User: The surface in question is a helical patch on an OsmC family protein from Streptomyces, and a nanobody covers it.

Target sequence: MELFIASVASCTAHYAGRYLDRHGLSRDGLTVRADFRMADDRPARVASLSMTVHAPSLPAERLTALRAVVSHCTVSNTLADAPDMRVHVRREPDSAETPQAVEHGRVDAG

Starting nanobody: QVQLVESGGGLVQVGGSLRLSCVVSGSVSIMLEMGWYRQAPGKRREMVADIVINGHAFYAGSVKGRFTISRDNAKKTSYLQMNNVKPEDTGVYYCRLDDEGDYWGQGTQVTVSS

Predicted structure:
Amino acid sequence: MELFIASVASCTAHYAGRYLDRHGLSRDGLTVRADFRMADDRPARVASLSMTVHAPSLPAERLTALRAVVSHCTVSNTLADAPDMRVHVRREPDSAETPQAVEHGRVDAG
Amino acid sequence: QVQLVESGGGLVQVGGSLRLSCVVSGSVSIMLEMGWYRQAPGKRREMVADIVINGHAFYAGSVKGRFTISRDNAKKTSYLQMNNVKPEDTGVYYCRLDDEGDYWGQGTQVTVSS
Repeated sequence: MELFIASVASCTAHYAGRYLDRHGLSRDGLTVRADFRMADDRPARVASLSMTVHAPSLPAERLTALRAVVSHCTVSNTLADAPDMRVHVRREPDSAETPQAVEHGRVDAG
Repeated sequence: QVQLVESGGGLVQVGGSLRLSCVVSGSVSIMLEMGWYRQAPGKRREMVADIVINGHAFYAGSVKGRFTISRDNAKKTSYLQMNNVKPEDTGVYYCRLDDEGDYWGQGTQVTVSS
């Protein structure tokens, strides 16, 4: 759970920072806070997630623009249109050669 | 690779109108922000207008009420409608794109004649 929430907050912060940089604004005081609530029913899942961005350098006229930019971060887009998820469980290792595709990510957990 | 190509520049008389276009080619994600900047000889490049993915537009004070930025996401294009142009609008106009990176076009010349 904490890793999931942290990934959304980190993505939000990354996009907020890039927006500030692009417009020549300081990142000083930029913070992101995540608040969440679990669903009351089954299955167990996050029911709500609220991201609060504090950007002291942002002019008031750009508030709506920053909100739009951070709402379209990669993690937020992924949550809005869930990926096709598959799990493969094997008892035997793969063959001797394991190819890696440039456009496809692979993360081995050890 | 992402490329931006500006077009529509040229000579225009004071008080006239001109429409600039910026076509984005290559593999883009969502084009978070598109903008127009300009640079007059001997001056720094300045923001003219920008528009974010949700359609909110922002303008430099010197062009507010005269210029309109818009975007057509299906055509991967932004437009700058320049109305009631003034001599101080003369310069090279550059398109800018934020799409998982910061990209600039090569510029198109606008010259306002009296």

How do the two meet?

Model: The patch has a basic side, with target R18, R22 and R62, and a more hydrophobic stretch, with target A65, A68 and V69 beside H72. Binder E33, D50 and D98 form salt bridges to the arginines, while CDR1 and CDR2 lie over the hydrophobic stretch. Numbering is sequential along each chain and follows no antibody scheme. All structures and binding outcomes here are computed, and none has been measured.

User: What does L32F/N54Q/D98R do to the nanobody?

Model: It is a large predicted loss. Originally, binder L32 rests against target Y15 and H72, N54 against target A68, and D98 pairs with target R18 and R22. The variant cannot be placed reliably, so its contacts are unknown. An arginine facing two arginines probably repels them, but the three edits cannot be separated.

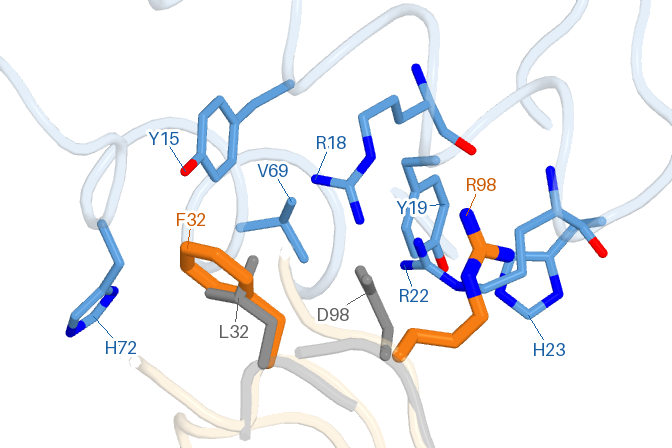
L32F and D98R overlaid on the starting pose, with old side chains gray, new ones orange and target residues, including Y15, R18, R22 and H72, blue. In every panel, a dashed line is a polar contact in that particular model; only those that persist from model to model count as bonds in the text.

User: And E33R/I53N/D102N?

Model: This is computed to be strongly unfavorable, again with no dependable pose. Binder E33 in CDR1 normally forms a salt bridge to target R22 and a hydrogen bond to H23. Binder I53 covers target H72, and D102 grazes target R22. Reversing the charge at 33 is a plausible cause, though it is not isolated.

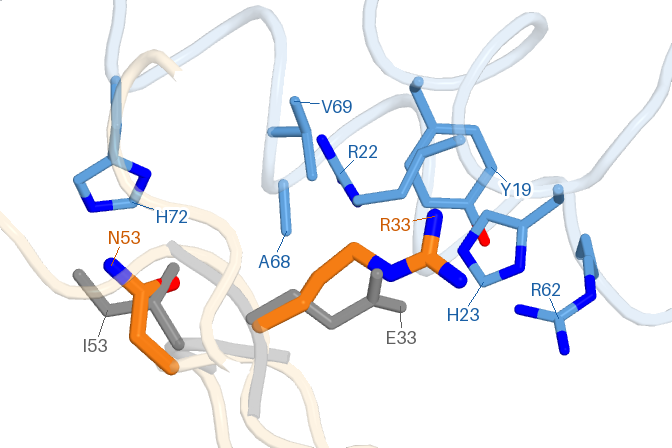
E33R and I53N overlaid on the starting pose, near target R22, H23 and H72.

User: What about D102L alone?

Model: It is predicted to weaken binding. In CDR3, leucine leans on target R22, which aspartate hardly reaches, but R22 loses its salt bridge with binder E33 and its packing with binder R96. The new contact seems a poor trade in this setting.

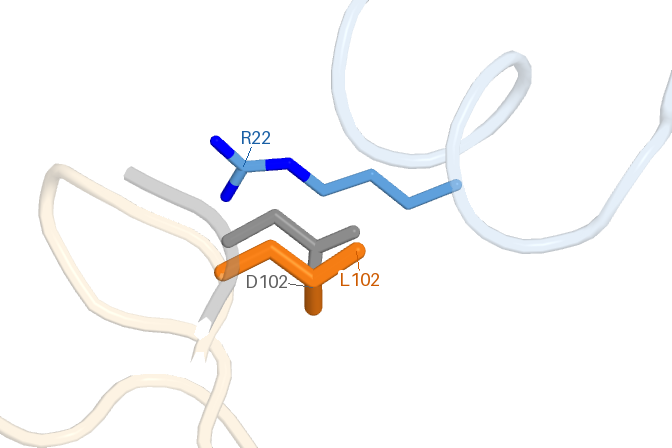
D102L beside target R22.

User: How does N54W in CDR2 fare?

Model: It is inferior by the score. Tryptophan keeps asparagine's contact with target A68 and adds packing and a hydrogen bond to H72. However, binder L32 loses target H72, and binder R96 comes close to the like charge of target R22. The big ring may disturb more than it adds.

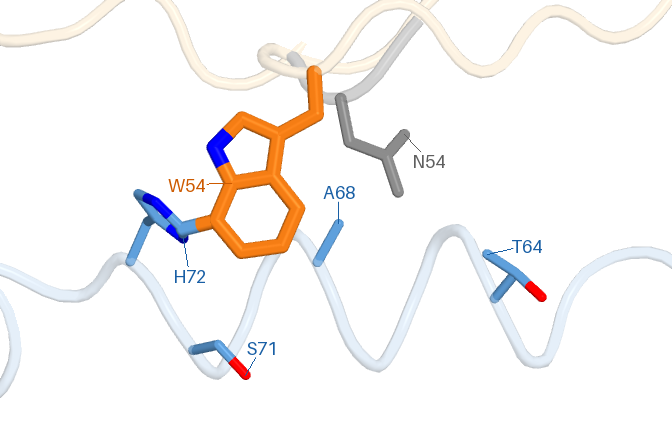
N54W with target T64, A68, S71 and H72.

User: What happens with H56V?

Model: It is predicted to be neutral. This CDR2 histidine sits against target T64, and valine reaches A65 as well, to no evident advantage. The starting sequence remains the working design.

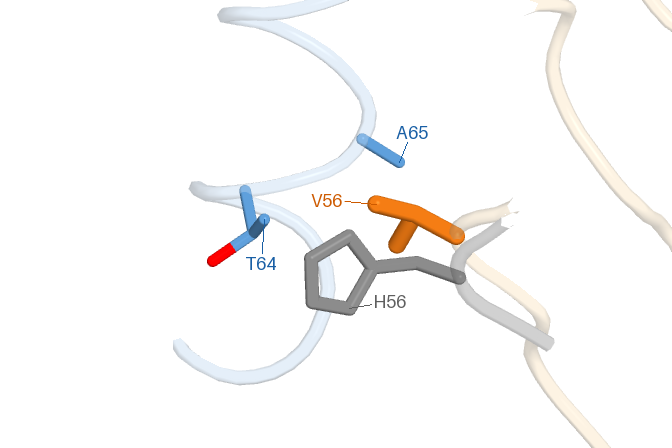
H56V with target T64 and A65.

User: And H56Y?

Model: The prediction is again essentially unchanged. Tyrosine lies against target T64 as histidine does, suggesting that this position accepts quite different shapes.

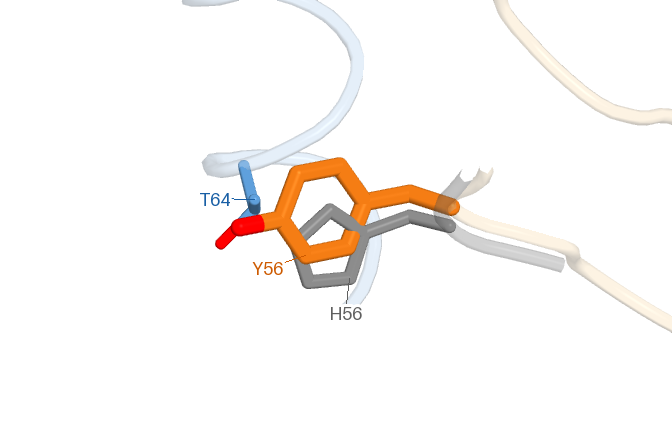
H56Y beside target T64.

User: What does R96K do?

Model: It is predicted to be deleterious. Binder R96 in CDR3 lies along target R22 and hydrogen bonds to its backbone, whereas the lysine variant has no trustworthy pose. Since both are positive, arginine's reach and flat, hydrogen-bonding tip probably matter more than its charge.

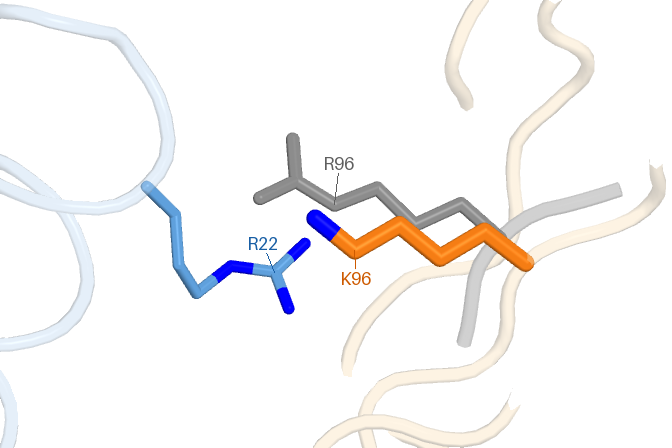
R96K beside target R22.

User: How about G101P?

Model: That is a predicted loss. This CDR3 glycine only brushes target R18, and the variant's placement is uncertain, so contacts explain little. Proline restricts the backbone and may prevent a loop shape that the interface needs.

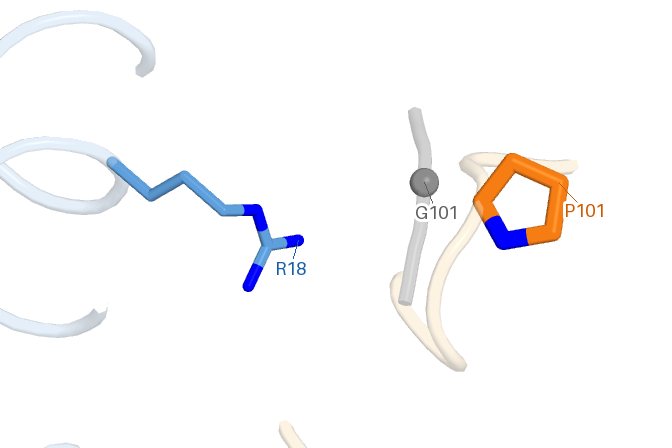
G101P beside target R18.

User: What comes of E100D?

Model: It is about level by the score. The shorter acid gives up glutamate's hydrogen bond to target Y15 and only skims Y15, R18 and T74. That bond from CDR3 therefore looks dispensable.

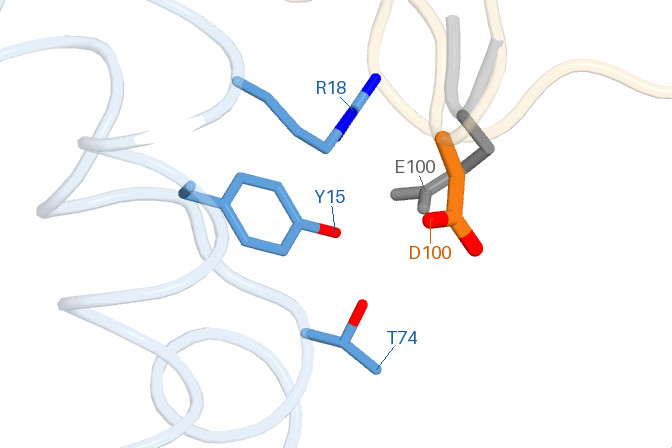
E100D with target Y15, R18 and T74.

User: And D98S?

Model: This is a predicted gain, and D98S enters the working design. Serine still touches target R22 but gives up the salt bridges to R18 and R22. The backbones of binder D99 and G101 now hydrogen bond to target R18, and binder E33 meets target Y19, although binder R96 and E100 lose their hydrogen bonds. A small neutral residue may let CDR3 settle in a way that outweighs the lost charge pairs.

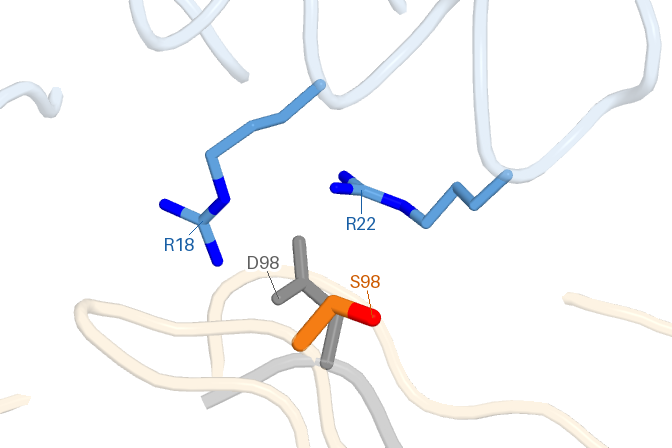
D98S with target R18 and R22.

User: What does H56V do on this background?

Model: Here it is predicted to be beneficial, so the working design becomes H56V/D98S. Valine makes less contact with target T64 than histidine does, which leaves the gain unexplained. The same edit is neutral in the starting sequence, so its value appears to depend on the rest of the binder.

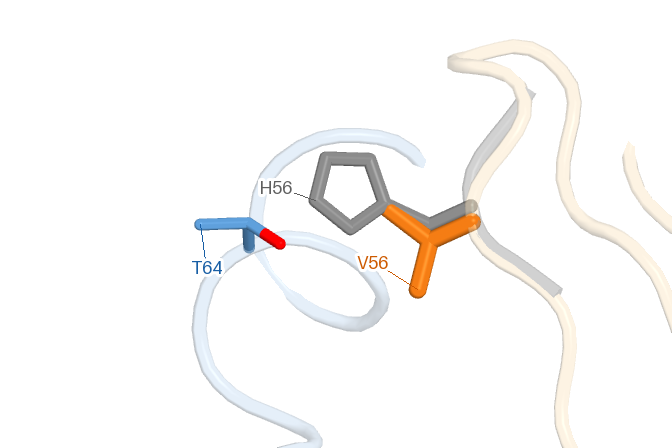
H56V beside target T64.

User: How does L32A/V56Y/S98Y compare?

Model: It is far inferior by the score. Binder L32 nestles among target Y15, V69 and H72, whereas alanine scarcely reaches A65 and V69. Binder Y56 meets target E61, and Y98 spreads over target Y19, R22 and V69. The whole nanobody shifts, pairing its E33 with target R62 while D50 leaves target H23 and I53 leaves target H72. Removing a hydrophobic anchor may allow the slide, but either tyrosine could contribute.

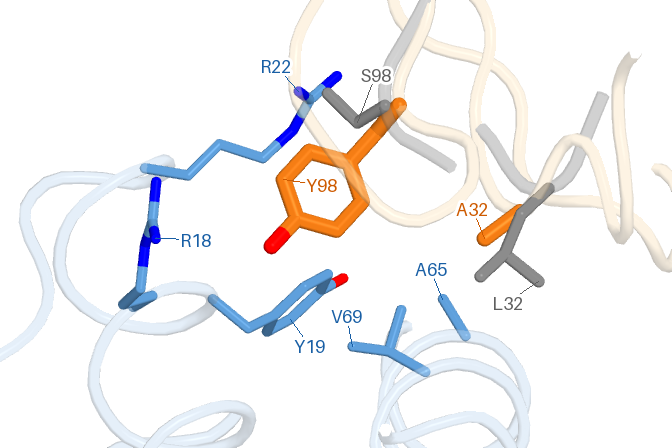
L32A and S98Y near target Y19, R22, A65 and V69, with the earlier binder overlaid on the new pose.

User: What about F58Y/R96P/E100F?

Model: It is computed to be highly unfavorable. In the working design, binder F58 covers target E61, R62 and A65, R96 rests on target R22, and E100 makes only glancing contacts. No reliable pose emerges for the variant. Proline at 96 is a reasonable suspect, given the lysine result, but this trial cannot single it out.

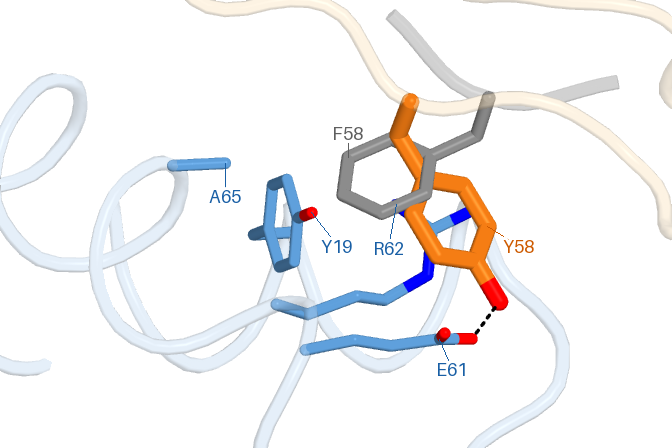
F58Y with target Y19, E61, R62 and A65.

User: And S98Y by itself?

Model: A large predicted loss follows. Tyrosine touches target R22 as serine does, and binder E100 gains a hydrogen bond to target T74. Yet binder E33, R96 and G101 lose their respective contacts with target Y19, R22 and R18. With these neighbors, the ring seems to upset the arrangement that serine allows.

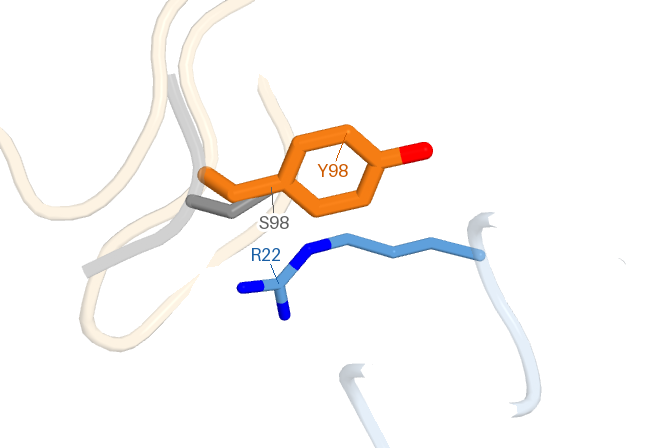
S98Y beside target R22.

User: What is the effect of N54L?

Model: Binding is predicted to weaken. In the working design, asparagine touches target A68 and hydrogen bonds to the backbone of T64. Leucine cannot make that bond, though it contacts target A68 and H72, and binder V52 and V56 gain packing. As with tryptophan, more contact brings no benefit, perhaps because a compact polar residue fits better.

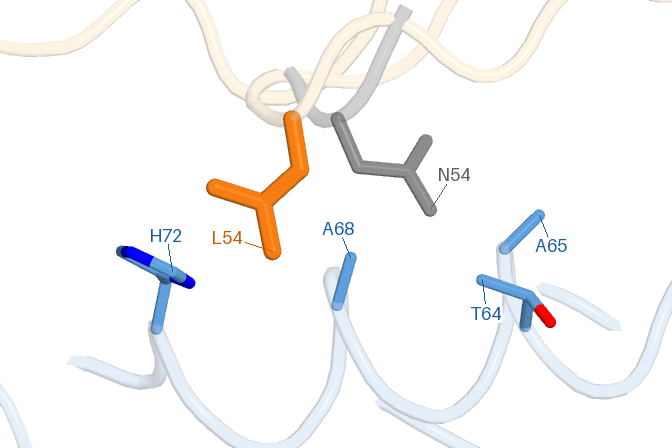
N54L with target T64, A65, A68 and H72.

User: How does G101L fare?

Model: It is predicted to be neutral and is not kept. Glycine's backbone hydrogen bond to target R18 disappears, and leucine only grazes that arginine, but binder D102 gains a salt bridge to it, which may compensate. Proline's earlier cost thus seems to concern the backbone more than size.

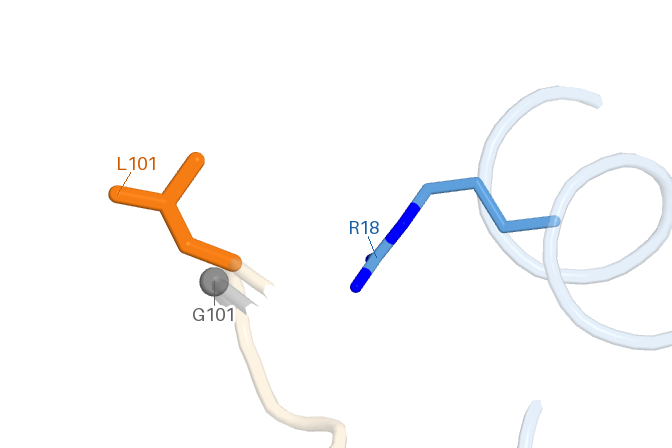
G101L beside target R18.

User: What about V56L/R96Q/S98Y?

Model: The combination is predicted to be strongly deleterious. Binder L56 gains packing on target T64 and A65, and Y98 lies against target R18 and R22, but Q96 nearly loses target R22. Hydrogen bonds from binder N54 and D99 also vanish. S98Y alone is very costly here, so the share of the other edits is unclear.

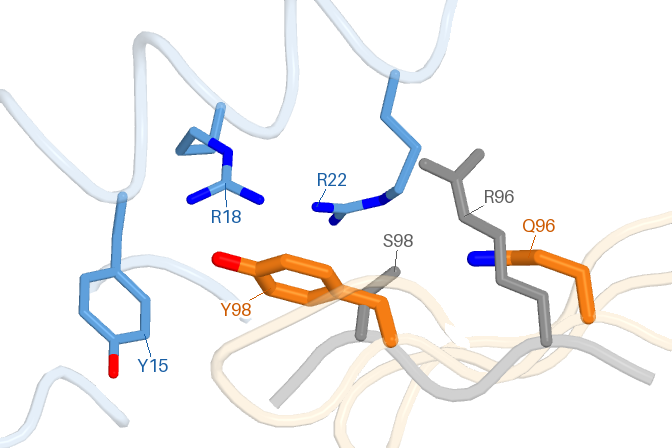
S98Y and R96Q with target Y15, R18 and R22.

User: And S98Q?

Model: It too is far inferior by the score. Glutamine adds a hydrogen bond to target R22, yet binder E33 loses target Y19 and binder G101 loses target R18, as with tyrosine. The shared pattern suggests that a longer side chain fits poorly in this version of CDR3.

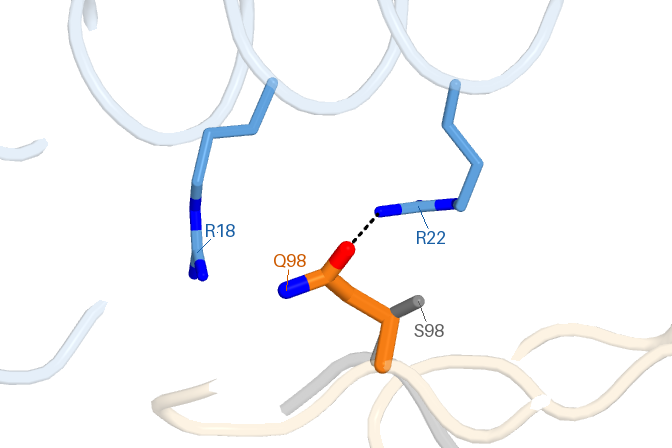
S98Q with target R18 and R22.

User: What does F58V/S98Y/D102L do?

Model: It is predicted to strengthen binding and becomes the working design. Binder V58 keeps only target R62 among phenylalanine's partners. Binder Y98 now hydrogen bonds to target R18 while touching R22, and L102 packs against target R22 where aspartate merely skimmed R18. Binder V52 gains target A68 and V69, and V56 closes on target T64. In exchange, binder I30 leaves target H72, E33 leaves target Y19, and N54 loses its hydrogen bond.

S98Y and D102L are each unfavorable alone in earlier designs, and F58V is never tried alone. The smaller residue at 58 might let the nanobody settle so that both fit, but the credit belongs to the combination.

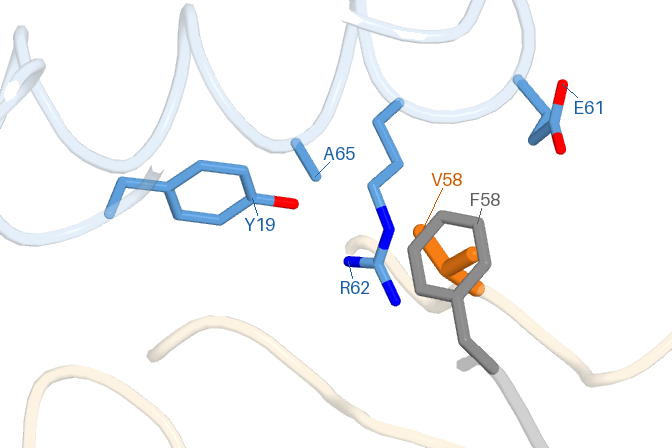
F58V with target Y19, E61, R62 and A65.

User: Which design is best overall?

Model: It is the one carrying H56V/F58V/D98Y/D102L relative to the start, a large predicted gain in total.

Final sequence: QVQLVESGGGLVQVGGSLRLSCVVSGSVSIMLEMGWYRQAPGKRREMVADIVINGVAVYAGSVKGRFTISRDNAKKTSYLQMNNVKPEDTGVYYCRLYDEGLYWGQGTQVTVSS

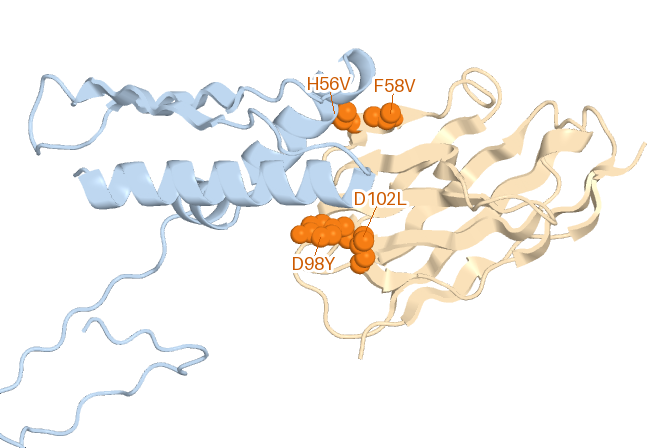
The whole final complex, with the target pale blue, the binder pale orange and side chains that differ from the start as orange spheres.

User: So what does this target want from a binder?

Model: On the basic side, the predictions favor keeping acids at binder 33 and 50, paired with target R22 and R62 and both touching H23, along with arginine at 96 to reach the backbone of target R22. On the hydrophobic stretch, they favor aliphatic side chains: binder L32 and I53 around target H72, V52 over target A65, A68 and V69, and V56 by target T64. Support for 50 and 52 comes from contacts alone, and 32, 33 and 53 change only alongside other edits.

Binder position 98 depends on its company. Serine is favored with F58 and D102, while tyrosine does better still with V58 and L102. Binder 100 tolerates a shorter acid, and 101 tolerates leucine.

The predictions argue against lysine at 96, proline at 101, bulky hydrophobic residues at 54 and enlarging serine 98 on its own. More tentatively, they discourage shrinking L32 or placing new positive charges opposite the target's arginines. They favor an added contact only when the rest of the interface can accommodate it.